The target is epoxyqueuosine reductase QueH from Campylobacter.

Target sequence: MLVHICCSVDSDYFLKRLCATQDKSKITAYFYDPNIHPYSEYLLRLNDVKRSCKKLGIALIAGEYDYESWLKGTKGLENEPEKGERCKYCFDFRLENTAKKALELGKKCITTTLLMSPKKEFKLLEKRLKEISQKYNIEYLAPDFRKGGGTSEQFANAKKEQLYHQNYCGCLYALNMSRAEAHLSELSCPISKQIQPASALERIKLYKKVEKYEKSSSAFELRKTRIQNYRLISASLEIDSKIKPSYILFGSLLPKEKSSFKLEKKAHIACVKDYIWLVDLKTFNKIAKTKYKSTKELYFSAPSLKKELKVRQKLSGMLSNNPIIVLDKIKTANYTLKLKSLSFSSTTEILSKI

Starting minibinder sequence: MEQRVRLLKIGGPLFARLYADGKLVYELEVPSSVLWDEEFLVEYIQYYFQKELKKKLGVDISEELKEQIKEQVKEIFSQ

Here is the predicted structure of the unmutated complex.
Amino acid sequence: MLVHICCSVDSDYFLKRLCATQDKSKITAYFYDPNIHPYSEYLLRLNDVKRSCKKLGIALIAGEYDYESWLKGTKGLENEPEKGERCKYCFDFRLENTAKKALELGKKCITTTLLMSPKKEFKLLEKRLKEISQKYNIEYLAPDFRKGGGTSEQFANAKKEQLYHQNYCGCLYALNMSRAEAHLSELSCPISKQIQPASALERIKLYKKVEKYEKSSSAFELRKTRIQNYRLISASLEIDSKIKPSYILFGSLLPKEKSSFKLEKKAHIACVKDYIWLVDLKTFNKIAKTKYKSTKELYFSAPSLKKELKVRQKLSGMLSNNPIIVLDKIKTANYTLKLKSLSFSSTTEILSKI
Amino acid sequence: MEQRVRLLKIGGPLFARLYADGKLVYELEVPSSVLWDEEFLVEYIQYYFQKELKKKLGVDISEELKEQIKEQVKEIFSQ
Repeated sequence: MLVHICCSVDSDYFLKRLCATQDKSKITAYFYDPNIHPYSEYLLRLNDVKRSCKKLGIALIAGEYDYESWLKGTKGLENEPEKGERCKYCFDFRLENTAKKALELGKKCITTTLLMSPKKEFKLLEKRLKEISQKYNIEYLAPDFRKGGGTSEQFANAKKEQLYHQNYCGCLYALNMSRAEAHLSELSCPISKQIQPASALERIKLYKKVEKYEKSSSAFELRKTRIQNYRLISASLEIDSKIKPSYILFGSLLPKEKSSFKLEKKAHIACVKDYIWLVDLKTFNKIAKTKYKSTKELYFSAPSLKKELKVRQKLSGMLSNNPIIVLDKIKTANYTLKLKSLSFSSTTEILSKI
Repeated sequence: MEQRVRLLKIGGPLFARLYADGKLVYELEVPSSVLWDEEFLVEYIQYYFQKELKKKLGVDISEELKEQIKEQVKEIFSQ
């Protein structure tokens, strides 16, 4: 039997229920979700399914991430509502591939964890699975594990097993239908090697640590926390009408998104408009205990958020939102700063060793 | 080995996807805030793609891929 897998929350419970009546040696899990965007979220879900399947002793195959093939088929469906024609296409795309994969592997039956979806009518999902199975001349199984308290048991199981719980279906159009800019920006780490709070990359690292503790039987606690979060959206600095390299420290907010000011002398540190800080690279290096040779290097070997916070603490205070701008040199000139950023609440996971 | 880039800008950050022999090797997340001109954006993407190609596959970025990056970045700046 080949079982299509969408996520660990659905699959861990579905596979446990399936093993109550099926020999687990005859079950192969198949993660095929090319619809997931961004790729870091795809990896996060895949890694958590891998962790779940290892604990269950179930063989797992990772399908191809052929995102561009999936995206091409959404042409003309971009504005469809959730559960409309795009979602039908997405189901078919994944289950037709699963049927083909099952035939390639000599499997006689298919099923899917998409049957666990609480927001879709079960009979419609079963009908589509049956139609696809008939098209490929393969058997299907459609257990209704949602009924009889099954949905509640699934969420209790996810909490017990400390599974990654996603907050959107995975496709880019689902992201665009909510607060898309803030949501996608939260998932992102826009500066390479700088893991930002509540990002998909932070969660990848977190759940790797969870798996390590499970393997070593170490005591740990995984709990939710709310944080005030930040993402830089766009910025530029003009010095005498020419854009120059600048690095904006994490937490910098500019309420009007633009400020023009003049400096009458050179400085190592300057505070303009009583709240915008300019810092030369030499002084940044001294405070942060770094050795950058240019402001451009900050983009190629980003400082940790801890080091950025040391600079913020020194200049405007740990909890401040004053813009802090790193430059190669602070000179006598006319400056124009453009700065757009988001400040928002995030919920994220905290891992504590006990 | 064939090396290819796809730039995606959908609802937020710029994503630069690196493919080798048709397989996704790396996705670079690039907000417009780290990039203030076309030339720097090209340099930024080429730097991280070179680093990932060397790390994961033991190869250097091809001249073909460098040109693809320049072409697609120019398209982004023309929008």

Every structure and every effect on binding described here is computed, not measured.

The first mutant, Y47H, changes a tyrosine in the binder's helix 2 that rests against the target's F300. Compared with the starting design, our initial reference, the modelled interaction is essentially unchanged, and the mutation is not kept. Histidine also lies against F300, so either ring seems to serve. Nearby, binder E52 gains a salt bridge to target K193.

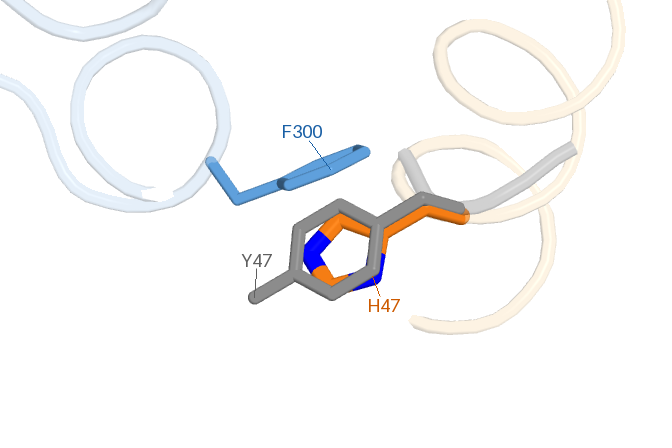
Y47H beside target F300, with the old side chain in gray, the new one in orange and the target in blue. Dashes in these pictures mark polar contacts in a single prediction; the text counts only contacts that most of the models share.

In R17P+S32I, the strand 2 arginine starts out hydrogen-bonded to target H37 and Y65 and touching Y67, while the helix 1 serine bonds to the backbone of target I233. The calculation shows no real preference, and the reference stays. Proline makes no lasting contact, and isoleucine only grazes I233. New links, from binder R4 to target E68 and binder E27 to target H37, may offset the losses.

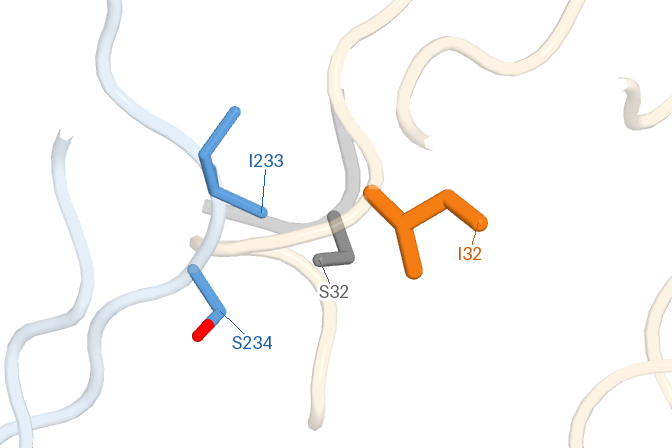
S32I with target I233 and S234.

P31V+Y44M replaces a loop proline that touches target P190 and a helix 2 tyrosine that touches target Y299 and F300. The modelled interaction holds level, so neither is adopted. Valine contacts target P190 and L232 and adds a backbone hydrogen bond to P190, while methionine keeps only F300. A gain and a loss may be cancelling.

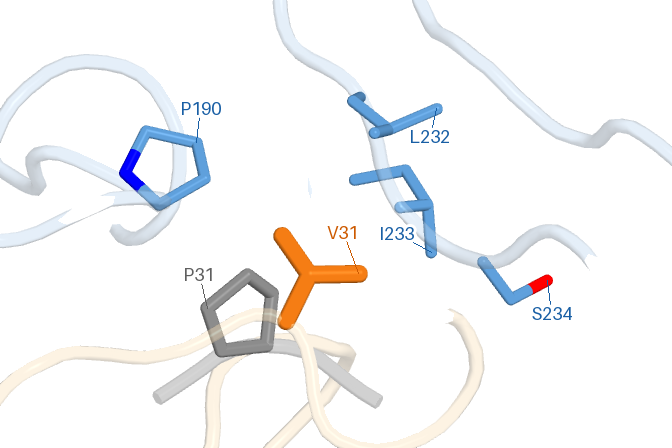
P31V among target P190, L232, I233 and S234.

E29Q+P31H changes the same proline along with a strand 3 glutamate, which contacts target S188 and hydrogen-bonds to the C189 backbone. The pair is neither favored nor disfavored, and is set aside. Glutamine bonds to target S188 and meets P190, and histidine reaches target I191 and Y299, apparently an even trade.

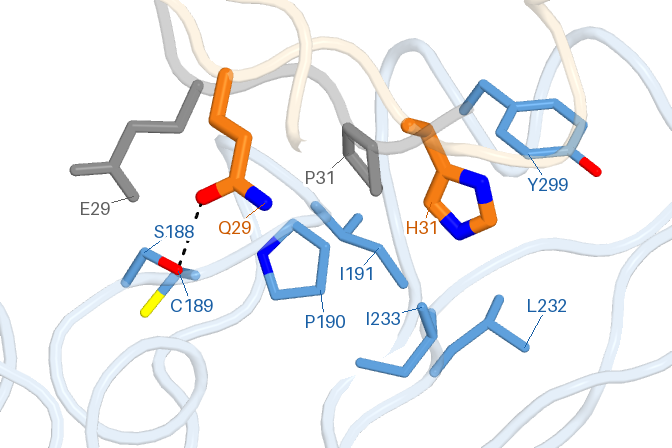
E29Q+P31H near target S188, P190, I191 and Y299.

F15M+E27K+E29V+Y44F alters the binder's E29 and Y44 together with F15 in strand 2, which lies against target H37, P38 and L184, and E27 in strand 3, which touches target Y39 and bonds to its backbone. The modelled interaction gets much weaker, and the mutant is discarded. It cannot be placed reliably on the target, so no contacts explain the loss and no single mutation can be blamed.

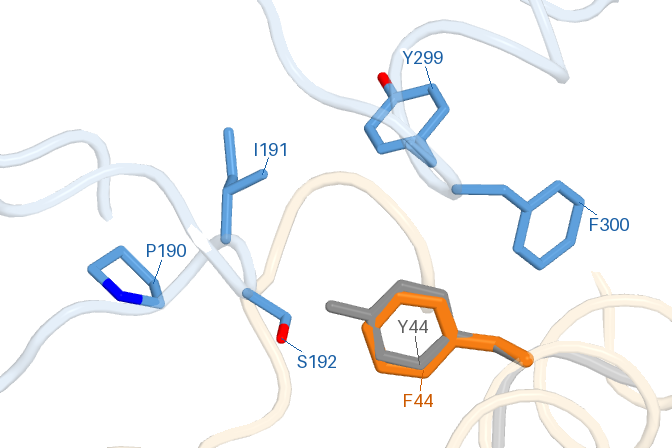
Y44F, overlaid on the reference's pose, near target S192, Y299 and F300.

E29Y puts an aromatic ring at the strand 3 position facing target S188 and C189. Predicted strength stays about the same, and the reference stands. Tyrosine spreads over target S188, C189 and P190 without the backbone hydrogen bond, and binder Y26 gains a bond to target S192. Position 29 does not appear to need a negative charge.

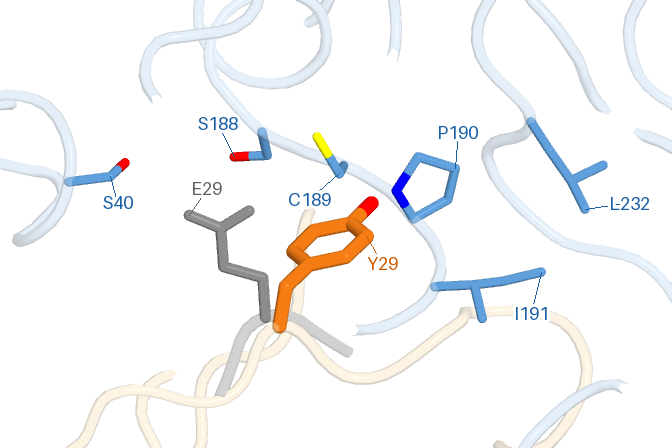
E29Y beside target S188, C189 and P190.

P13F+F15L+S33Q+Y47H revisits binder positions 15 and 47, and also changes a strand 2 proline on target L184 and a helix 1 serine that just brushes target L232, S234, A235 and Y299. The calculation favors this mutant, which becomes the reference. Phenylalanine covers target L184 and S185, leucine skims H37, and histidine keeps F300. Glutamine settles against target L232, A235 and Y299, and binder S32 gains a bond to the A235 backbone. Glutamine's longer reach plausibly helps, though its contribution is not isolated.

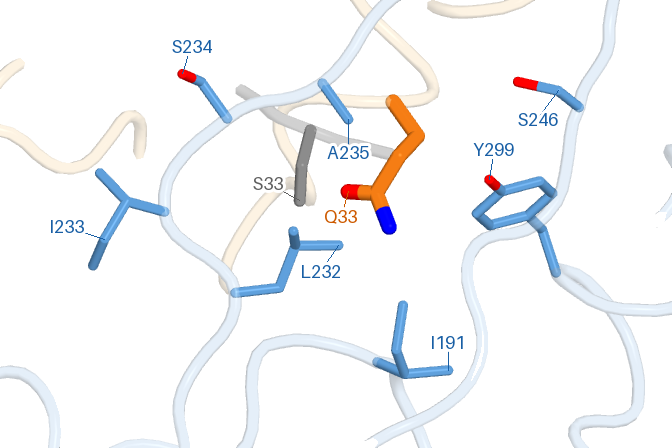
S33Q among target L232, S234, A235 and Y299.

Next comes L8A+I10T+L24V+Y48H. In the binder's strand 1, L8 has no stable contact and I10 touches target H37 and L172. In strand 3, L24 sits on target Y39 and Y65. In helix 2, Y48 contacts target S192, K193 and F300 and bonds to the Y299 and F300 backbone. The combination is strongly disfavored by the calculation and dropped. Alanine remains out of contact and valine keeps both partners, but threonine hardly reaches its own, and histidine retains only F300 packing and the Y299 bond. Reduced packing at positions 10 and 48 is a possible cause.

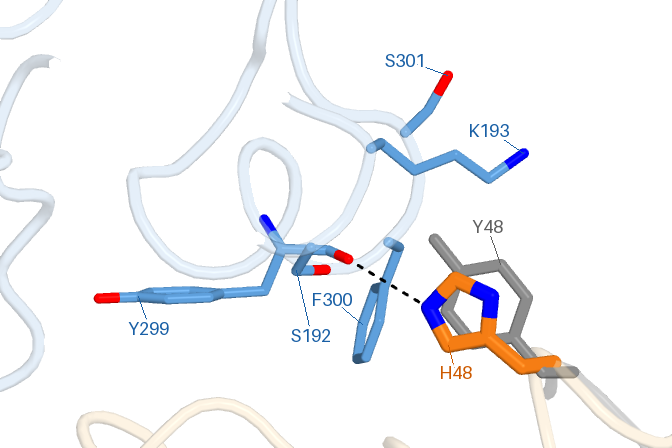
Y48H with target S192, K193, Y299 and F300.

R17L+Y26F replaces the arginine, now simply leaning on target Y67, and a strand 3 tyrosine with no persistent target contact. The modelled interaction weakens, so the reference is retained. Leucine still meets Y67 and phenylalanine stays unengaged, while binder E27 shifts its packing from target Y39 to H37. These contacts do not clearly explain the result.

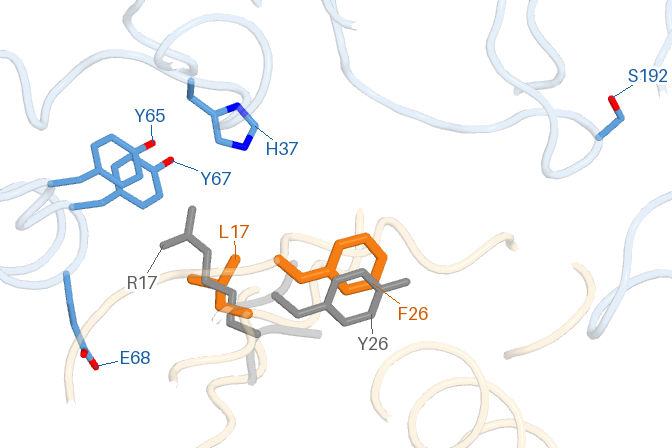
R17L+Y26F with target H37, Y65, Y67 and S192.

I10T now appears alone, at the isoleucine that touches target H37 and L172. It is disfavored by the calculation and not kept. Threonine holds H37 but loses L172, probably because a shorter, more polar side chain is a poorer partner for leucine. This may account for part of the loss in L8A+I10T+L24V+Y48H.

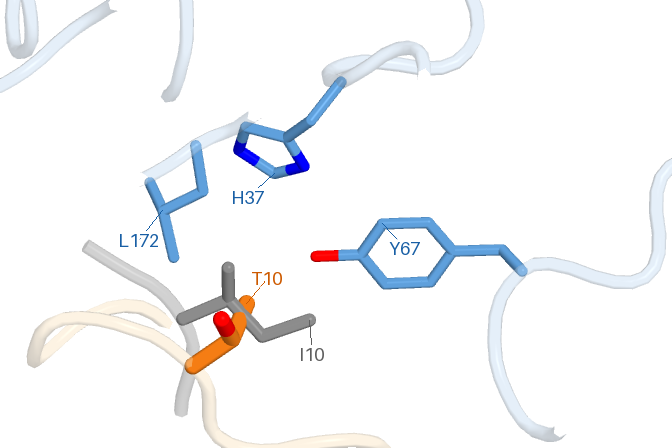
I10T beside target H37, Y67 and L172.

L15F+Y19R makes two changes in strand 2, where leucine skims target H37 and tyrosine hydrogen-bonds to target E68. The modelled interaction is much as before, and neither is carried forward. Phenylalanine regains firm contact with H37, while arginine only brushes target Y65 and E68. Binder R17 takes over the E68 salt bridge from R6, which may preserve the balance.

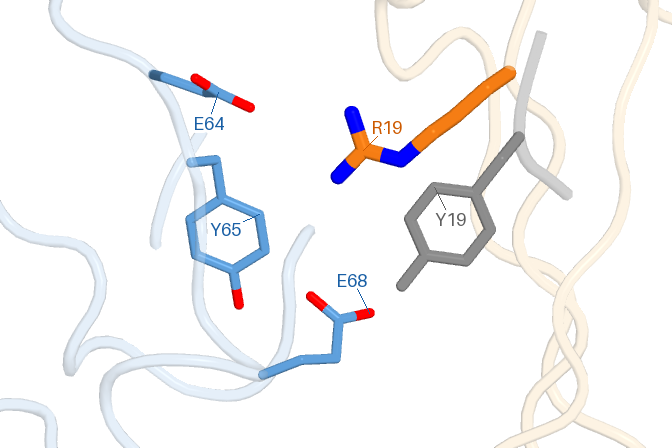
Y19R near target E64, Y65 and E68.

L24A trims the strand 3 leucine lying on target Y39 and Y65. The result is a weaker modelled interaction, and leucine stays. Alanine touches only Y65, suggesting that a methyl group is too small to span both aromatic rings.

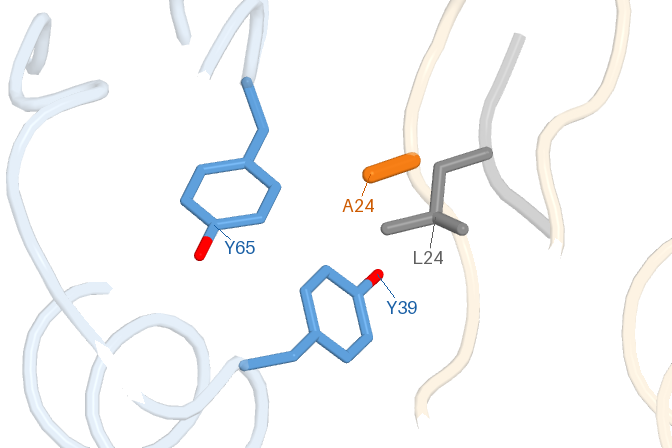
L24A with target Y39 and Y65.

F13A+Y48F removes the ring on target L184 and S185, and takes the hydroxyl off the tyrosine that bonds to the backbone of target Y299 and F300. The modelled interaction gets stronger, making this the new reference. Alanine has no lasting contact, and phenylalanine keeps the packing on target S192, K193 and F300 without the hydrogen bonds. Both those bonds and the ring at position 13 thus seem dispensable. Burying a hydroxyl may cost more than its bonds repay, but either mutation could be responsible for the gain.

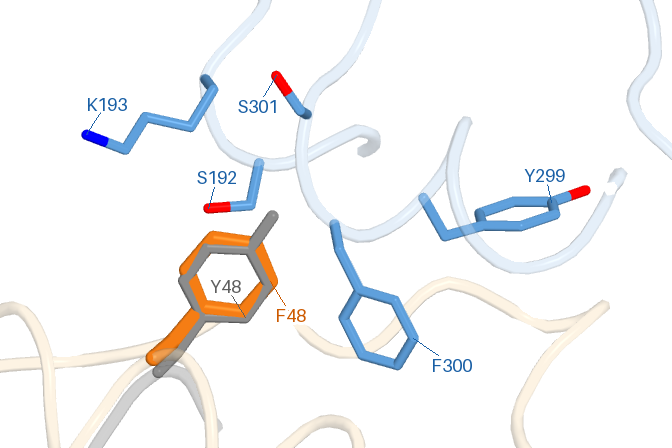
Y48F among target S192, K193, Y299 and F300.

In strand 3, K23Y+L28K replaces a lysine salt-bridged to target E64 and a leucine that grazes target S192. The calculation disfavors the pair, leaving the reference in place. Tyrosine lies against E64, and the new lysine just reaches target C189. Losing the charge pair may matter, as may the packing that binder P31, W36 and F48 give up elsewhere.

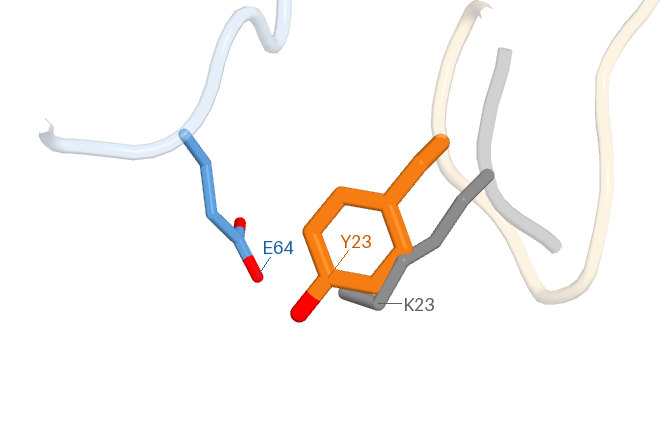
K23Y beside target E64.

W36Q changes a helix 1 tryptophan resting on target S236 and I243. This mutation strengthens the modelled interaction and joins the reference. Glutamine keeps both contacts and adds a hydrogen bond to the backbone of target A235. Its flexible amide probably suits this partly polar site better than a bulky indole.

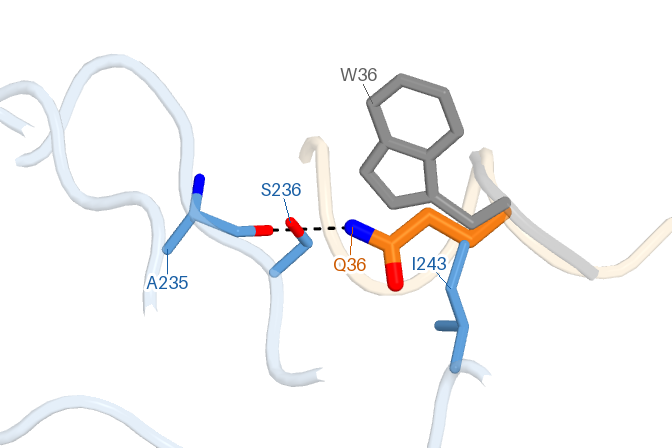
W36Q with target A235, S236 and I243.

Now consider I10T+R17L+Y19W+L57F. Binder I10 contacts target H37, Y67 and L172. Binder R17 lightly touches target H37, Y65 and Y67, binder Y19 grazes target E68, and L57 in the binder's helix 2 has no stable contact. The modelled interaction becomes far weaker, and the mutant is dropped. Threonine keeps L172 and bonds to target N176 but loses H37 and Y67. Tryptophan lies on E68, the other two new residues are unengaged, and binder Q36 loses its bond to target A235. I10T, disfavored alone, probably contributes.

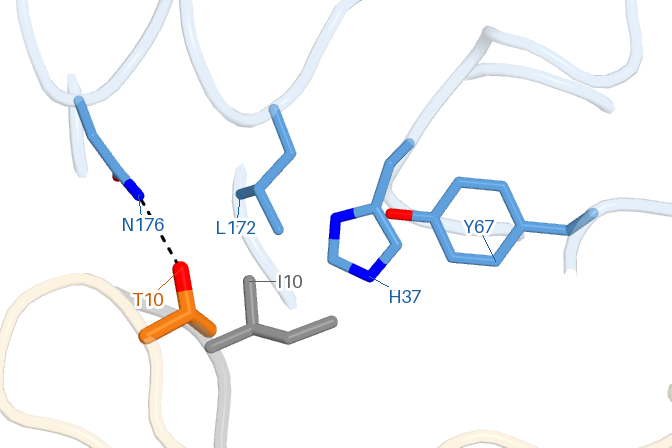
I10T among target H37, Y67, L172 and N176.

The best design overall is the reference established by W36Q. It carries P13A+F15L+S33Q+W36Q+Y47H+Y48F, and its modelled interaction is much stronger than that of the starting design.

Final sequence: MEQRVRLLKIGGALLARLYADGKLVYELEVPSQVLQDEEFLVEYIQHFFQKELKKKLGVDISEELKEQIKEQVKEIFSQ

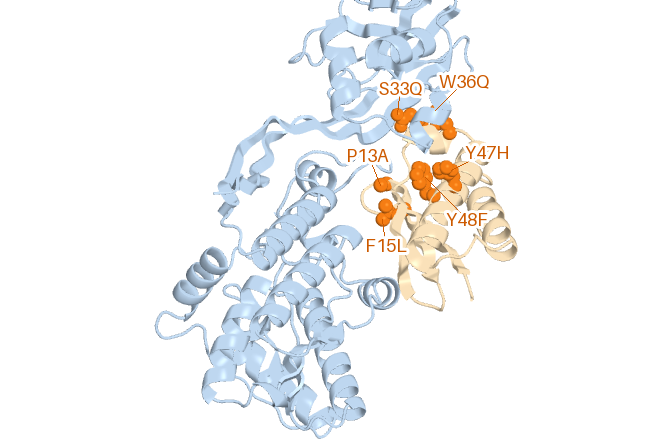
The final complex, with the target in pale blue, the binder in pale orange and side chains that differ from the start as orange spheres.

The predictions favor a binder that gathers rings and nonpolar side chains around the target's Y299 and F300, here the binder's P31, V34, F40, Y44, H47 and F48. Position 48 does well with phenylalanine, whereas histidine there appears only in a strongly disfavored combination. Near target A235, glutamine is favored at binder position 36, where it both packs and hydrogen-bonds, and possibly at 33.

On the binder's strands, the predictions favor sizeable aliphatic residues: I10 against target H37, Y67 and L172, and L24 across target Y39 and Y65. The best design also has salt bridges from binder R6 to target E68 and from binder E52 to target K193. Binder positions 29, 31 and 47 tolerate some variety, and 13 needs no bulk. The clearest changes to avoid are threonine at 10 and alanine at 24, each disfavored alone, while R17L+Y26F and K23Y+L28K are disfavored as pairs.